Changes to a nanobody against HypA

The target was the hydrogenase maturation factor HypA, from the Terrabacteria group: MHEMALVRSIMEVVIEEAEAAGAAEVTAVHLEVGEGRDIVIDLFESLFQFLARGSVAENARVVISAVPYRVRCNRCGEEFHLDFKDRLSQTCLGCGADRDYTLISGNELCINKIEAIPRTW

The starting nanobody, numbered sequentially along its chain, was: QVQLQESGGGLVQPGGSLRLSCAASGFTVRDATMSWVRQAPGEGREWVSTIRSGGDKTYYADSVEGRFTIARDNVKNTLYLLMDSLKSDDTAVYYCARAVFIPPGPDTIYWGQGTQVTVSS

A model of the two together, with the target as the first chain:
Amino acid sequence: MHEMALVRSIMEVVIEEAEAAGAAEVTAVHLEVGEGRDIVIDLFESLFQFLARGSVAENARVVISAVPYRVRCNRCGEEFHLDFKDRLSQTCLGCGADRDYTLISGNELCINKIEAIPRTW
Amino acid sequence: QVQLQESGGGLVQPGGSLRLSCAASGFTVRDATMSWVRQAPGEGREWVSTIRSGGDKTYYADSVEGRFTIARDNVKNTLYLLMDSLKSDDTAVYYCARAVFIPPGPDTIYWGQGTQVTVSS
């Protein structure tokens, strides 16, 4: 399932960065996840902890900030939220242009910060 | 800006109690993993206790377990250390701290200024 592959890639980065920083335990990972990723957010933490078993991140909480899917109309410059699953929402709210837009946000999958307990203080 | 300000230290007799406070600004204590660390004169820093982000999971050094309680007040955005059955070995400057890694940036530990606890025999 594609959620598993995304979660694994995030987990691997978190563990690598945490070990390089000398963390004894990762306690939280803060992510930005765009709506355009179409990810079941509720499963993310459970999958992360499952994949991270035996590592410094095994018990980490995963805190997700959802980023709205927003576009800018290429014809008139109007910026609006786009429901990419709803065909009727793909028309510019300002001028009526159909599917002529540039993505502003909504495809994010990035680590904002990692909270940890370091081995030395 | 993240800022941490400790208070509540003082002079106390062996067997006495104190409550330390750490007022936080620039972030929400509920969403952060927070720690107490102490430093006695001429010694290195000693980790005391941690409370995890997103829940009430708590950790204690062996030297304080059963005597100290870490807690937080999310309304006041404040971290506490409730210290009971104080011993002369507990004499130290007590710091609240938060360890955050922001990839690819440098690791950062945010410290308060500390509050002195003195247990006189």

Every structure and binding outcome here came from a model, and none was measured.

The first mutant was A32N/G54W, and judged against the starting design, its predicted hold on the target was neither firmer nor looser. In the binder's CDR1, A32 had only grazed the target's E115, and asparagine grazed both E115 and K113. In CDR2, tryptophan made no more of the target's R61 than glycine had, despite its bulk. The starting design remained the current lead.

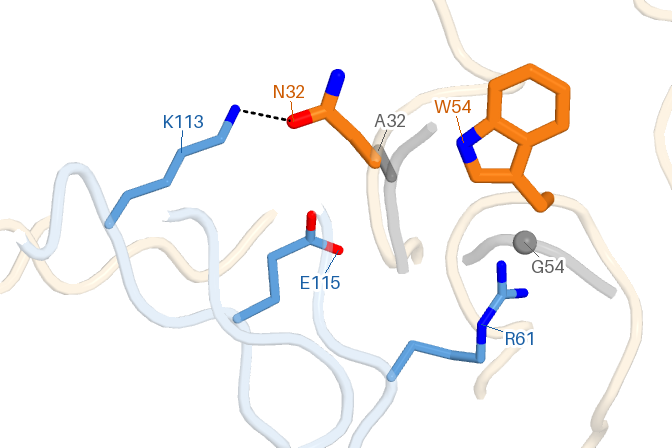
A32N/G54W is shown with target R61, K113 and E115, with old side chains in gray, new ones in orange and target residues in blue. Here and below, any dashes link polar atoms that lie close in one sampled model; the text follows the consensus of the predictions, so the two can differ.

Next came S53P/A99I, which according to the prediction made the binder far worse at holding the target. The binder's S53 had made only faint contacts, while its A99 had formed a backbone hydrogen bond with target A116 and rested against P118 and W121. The mutant could not be placed reliably, so there were no new contacts to read. Proline may have distorted CDR2, or the branched isoleucine may have fitted poorly beside the target strand.

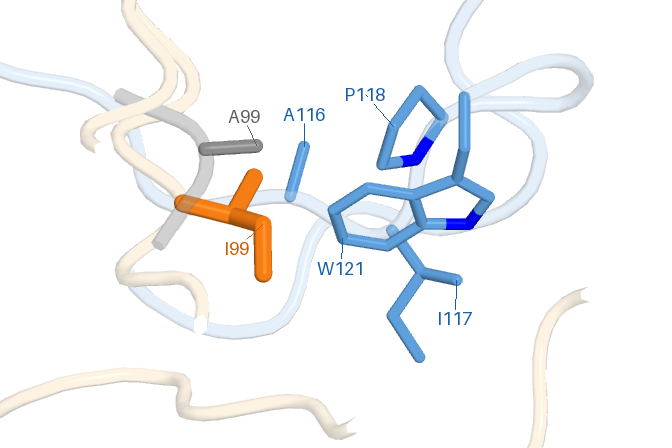
A99I is laid onto the earlier design's pose, beside target A116, I117, P118 and W121.

With G54Y/P104Y, the binder was expected to bind more strongly. Where G54 had just brushed the target's R61, tyrosine lay against R61 and V63 and made a backbone-mediated hydrogen bond with R61. In CDR3, P104 had lacked a steady partner, and Y104 lightly reached V13 and E17 on the target's helix. Either ring may have helped by covering more surface, although the binder's F101 lost its packing against target I114. This mutant became the current lead.

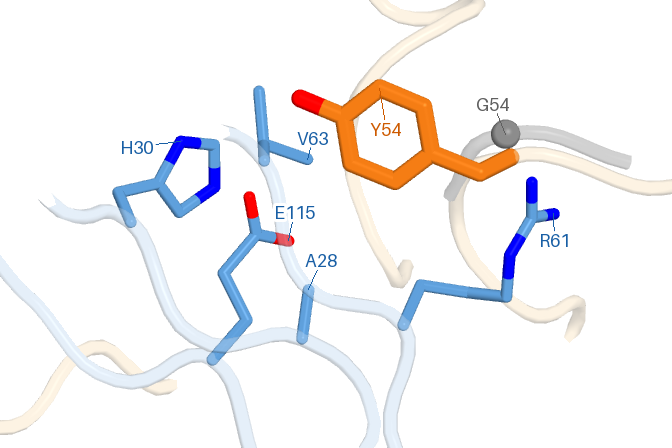
G54Y is shown with target A28, H30, R61, V63 and E115.

In the modelled complex, R52P/F101S bound far less favorably than the current lead. The binder's R52 had formed a salt bridge with target E25 and hydrogen bonds to the backbone of T27 and N59; proline kept only the packing against T27. The binder's F101 had covered target A21, A23 and A116 and paired its backbone with I114, whereas serine leaned on K113. The whole pose shifted, plausibly because a polar anchor and a hydrophobic one had gone together.

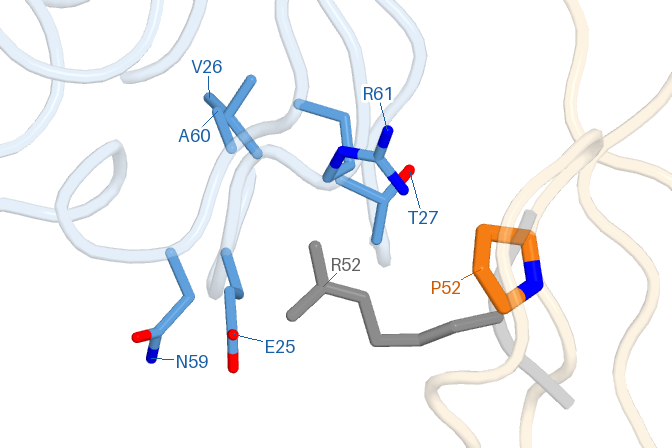
R52P is shown with target E25, V26, T27, N59, A60 and R61.

The S35R/Y59W form was predicted to grip the target far less tightly. The binder's small S35 had sat against target W121, and its Y59 had hydrogen-bonded to target E25 while touching I117. No dependable arrangement emerged for the mutant. A long, charged arginine may have crowded the space for W121, and tryptophan may have been too broad at 59, but the two effects could not be separated.

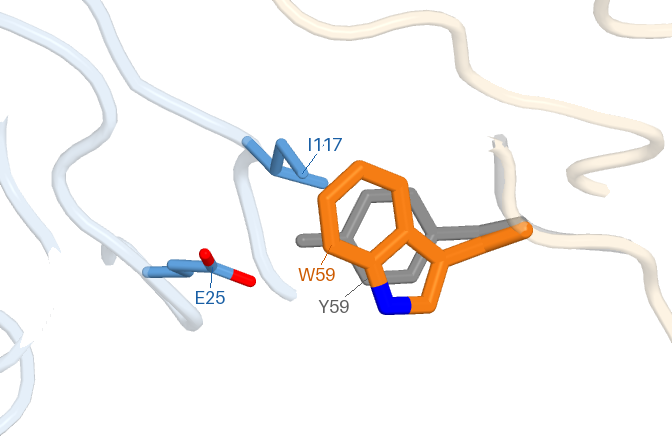
Y59W is laid onto the earlier design's pose, beside target E25 and I117.

After F101M/P103S, the complex was expected to form less readily. Methionine preserved the phenylalanine's contacts with target A21, A23 and A116, along with the backbone bond to I114. The binder's P103, however, had nestled against target E17, I111 and I114, and serine only skimmed them. That suggested a small polar side chain suited this largely nonpolar spot poorly, though losing the rigid ring at 101 could also have mattered.

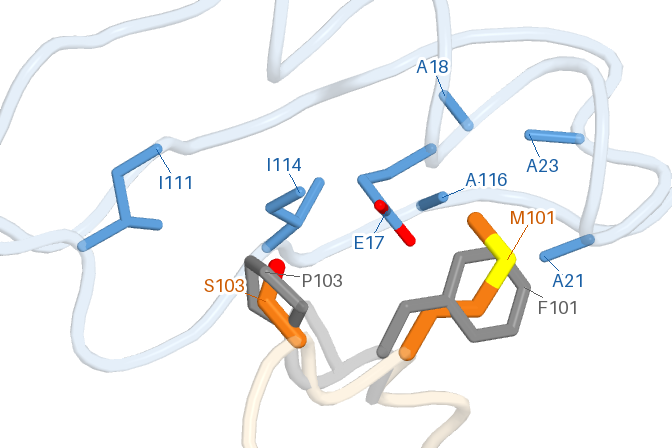
F101M/P103S is shown with target E17, A18, A21, A23, I111, I114 and A116.

Set against the current lead, S53N/D107T had a computed hold that was neither firmer nor looser. Both binder positions were marginal before and after, with 53 near target T27 and A28 and 107 near A21. The target's E17 lost its packing with the binder's P103 but gained packing and a hydrogen bond with Y104, perhaps an even trade. Neither change was kept.

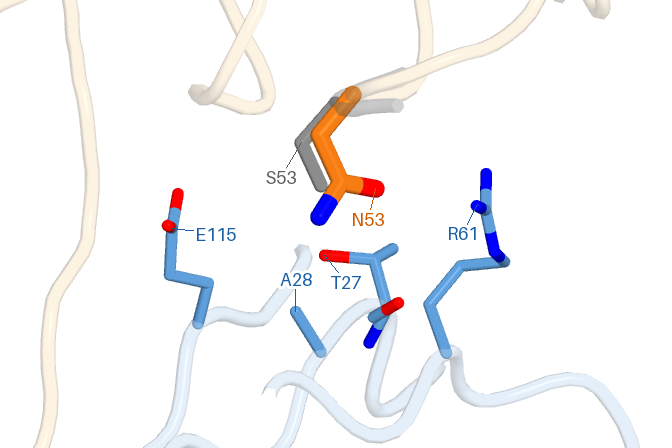
S53N is shown with target T27, A28, R61 and E115.

By the prediction, S53A/Y54T made the binder no better or worse at holding the target. Alanine at 53 stayed at the fringe, close to target A28. Threonine at 54 gave up the tyrosine's packing against target R61 and V63 but made a hydrogen bond to R61. The ring at 54 therefore looked dispensable, and G54Y/P104Y stayed the current lead.

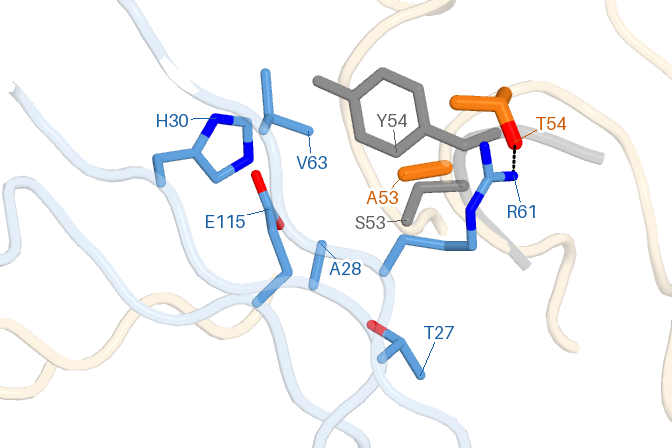
S53A/Y54T is shown with target T27, A28, H30, R61, V63 and E115.

Changed by R52K/I109V, the binder was predicted to bind less strongly. Lysine kept the salt bridge to target E25 but lost arginine's hydrogen bonds to the backbone of T27 and N59, and the binder's Y59 lost its bond to E25. Valine at 109 still met target W121, as isoleucine had. Charge alone may not have been enough at 52, since arginine's flat head can donate hydrogen bonds over a wider span, though the smaller valine could have shared the cost.

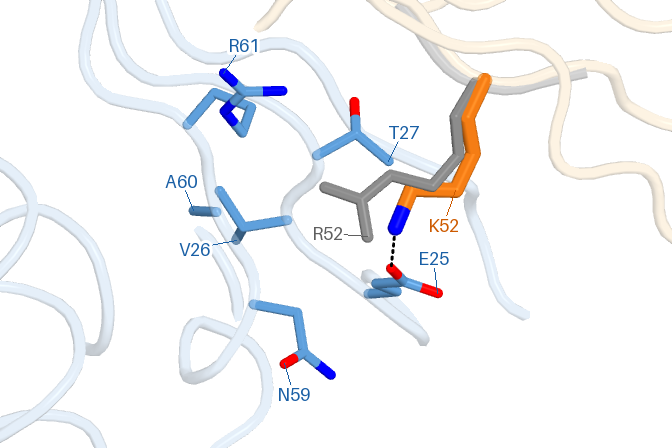
R52K is shown with target E25, V26, T27, N59, A60 and R61.

In the computed complex, T50L/A99Y bound about as favorably as the current lead. Leucine at 50 touched target I117 just as threonine had. Tyrosine at 99 kept the backbone bond to target A116 and spread from P118 onto A23, A116 and I117. Meanwhile the binder's F101 moved from target A23 and A116 to E17, A18 and I114, and its Y59 lost the bond to E25. A large residue evidently fitted at 99, but seemed mainly to redistribute contacts, and the pair was not kept.

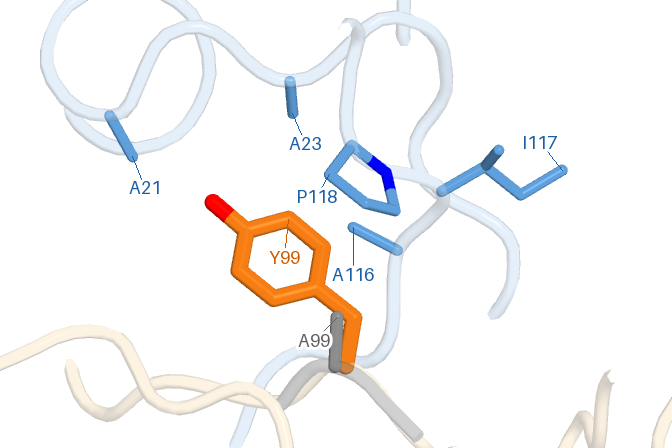
A99Y is shown with target A21, A23, A116, I117 and P118.

S53P/A99I then came up again, this time on the G54Y/P104Y background, and its modelled grip was far less tight. In the current lead, S53 had lain loosely by target T27, A28 and E115, while A99 had bonded to the backbone of target A116 and touched P118. Again the mutant had no trustworthy placement. Since tyrosine had fitted at 99, size alone was an unlikely cause; proline's backbone restriction and isoleucine's branching near the backbone remained candidates.

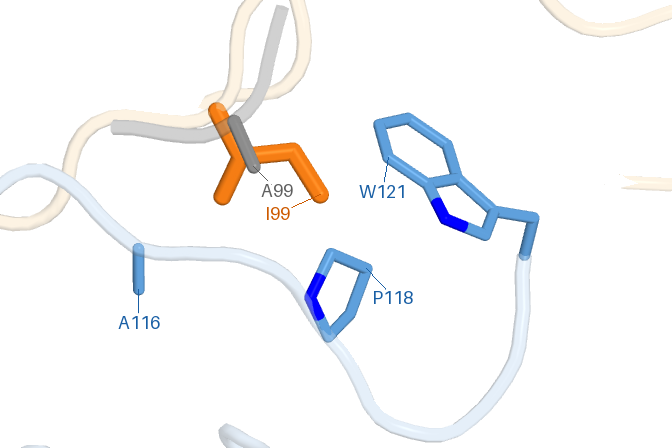
A99I is shown with target A116, P118 and W121.

Once the binder underwent T33M/I102R, its complex was predicted to form more readily. T33 had touched and hydrogen-bonded to target T27. Methionine gave up that bond, kept the backbone bond to E115, and stretched across T27, E115, A116 and I117, as a flexible nonpolar chain can on the face of a sheet. Arginine at 102, like isoleucine, only brushed target N112 and K113. Elsewhere the binder's S53 gained a hydrogen bond to E115, while its R52 settled against target R61 and let go of E25 and the T27 backbone. The contacts pointed toward methionine without isolating it, and both changes entered the current lead.

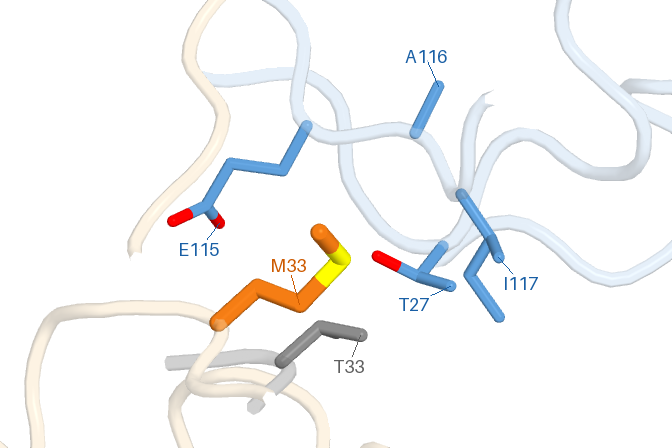
T33M is shown with target T27, E115, A116 and I117.

Judged against this new current lead, the predicted hold of A97W/F101Y was far looser. The binder's A97 had touched target W121, and tryptophan reached P118 as well. Tyrosine at 101 kept phenylalanine's contacts with target A21, I114 and A116 but not P118, and the binder's M33 and W47 both came away from target I117. These modest differences did not explain so large a drop. Crowding near W121, or a hydroxyl in a nonpolar patch, may have contributed.

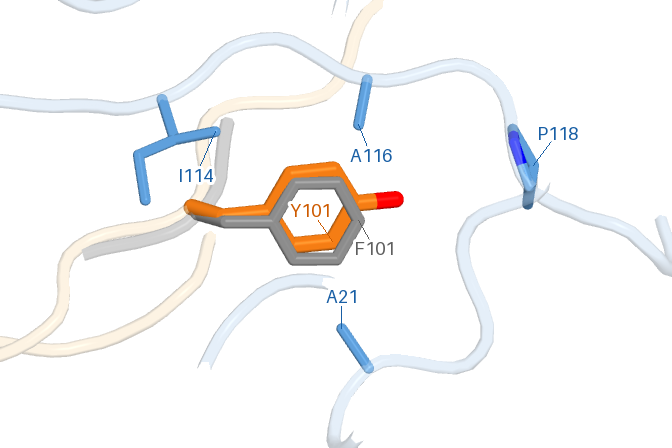
F101Y is shown with target A21, I114, A116 and P118.

According to the prediction, G55R/Y59F left the binder much worse at holding the target. G55 had merely grazed target R61, and arginine put a positive charge beside that positive residue. Phenylalanine at 59 retained the packing against target E25, T27 and I117 but lacked the hydroxyl that had bonded to E25. Repulsion seemed the likelier cause, because T50L/A99Y had lost the same bond with no net penalty.

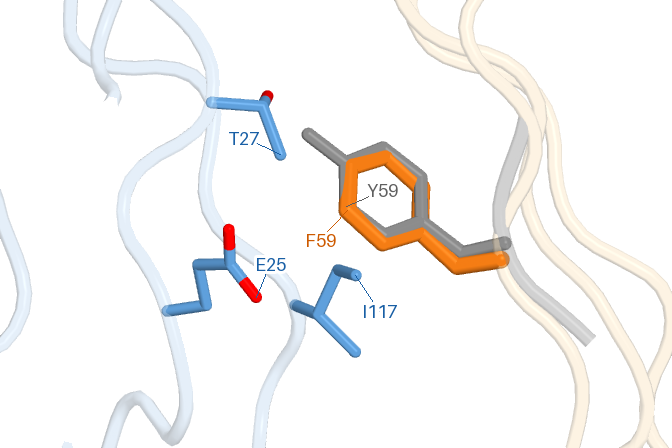
Y59F is shown with target E25, T27 and I117.

With R52Q/P103K, the binder was expected to bind less strongly. Glutamine at 52 stayed against target R61 and bonded to the backbone of T27 in place of N59. Lysine at 103 replaced proline's close fit against target E17, I111 and I114 with glancing contacts from I111 to I114. The binder's M33, Y59 and V100 also lost interactions, suggesting that the disturbance spread beyond the changed sites.

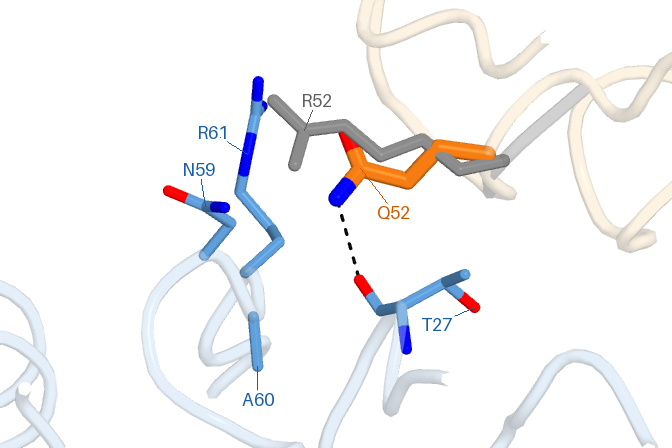
R52Q is shown with target T27, N59, A60 and R61.

In the modelled complex, Y54G/V100I bound more favorably than the current lead. Returning to glycine at 54 removed the packing against target H30 and V63 and the hydrogen bond with R61. Isoleucine at 100 lay against target K113, as valine had. The contacts did not readily explain the gain: isoleucine may have covered more of the lysine's hydrocarbon stem, or glycine may have let CDR2 relax. Both changes were kept.

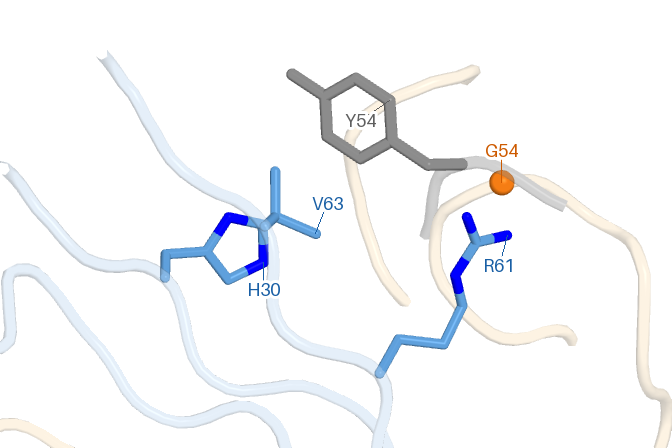
Y54G is shown with target H30, R61 and V63.

That mutant was the best overall, with a confidently modelled interface and far better predicted binding than the start. It differed from the start by T33M/V100I/I102R/P104Y, and its sequence was: QVQLQESGGGLVQPGGSLRLSCAASGFTVRDAMMSWVRQAPGEGREWVSTIRSGGDKTYYADSVEGRFTIARDNVKNTLYLLMDSLKSDDTAVYYCARAIFRPYGPDTIYWGQGTQVTVSS

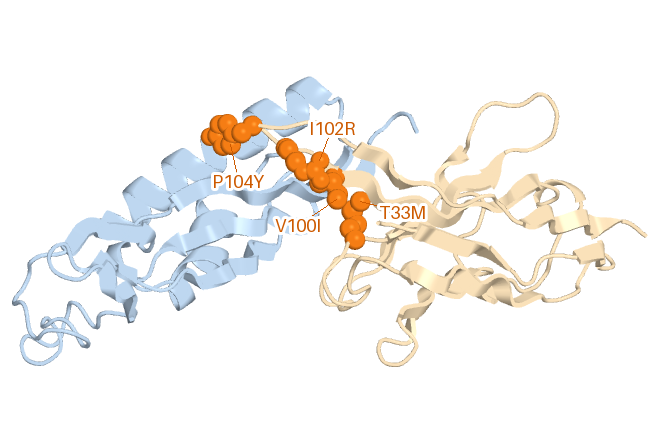
The whole final complex is shown with the target in pale blue, the binder in pale orange and the side chains that differ from the start as orange spheres.

So what did this target want from a binder? The predictions favored a CDR3 whose backbone paired with the target strand at I114, with isoleucine at 100 against K113, phenylalanine at 101 over the nonpolar patch around A21 and A116, and proline at 103 between helix and strand. They favored methionine at 33 across the target's sheet, arginine at 52 reaching the backbone of target N59, and tyrosine at 59 beside target E25. The target's W121 was cradled by the binder's V37, R45, W47, I109 and W111, with small residues at 35 and 97 leaving it room. Binder position 54 needed no large side chain.

The predictions disfavored mutants with proline at 52 or 53, isoleucine at 99, bulk at 35 or 97, polar replacements at 101 or 103, or a positive charge at 55 beside the target's R61. Because every change came paired with another, each of these single-position preferences remained an inference.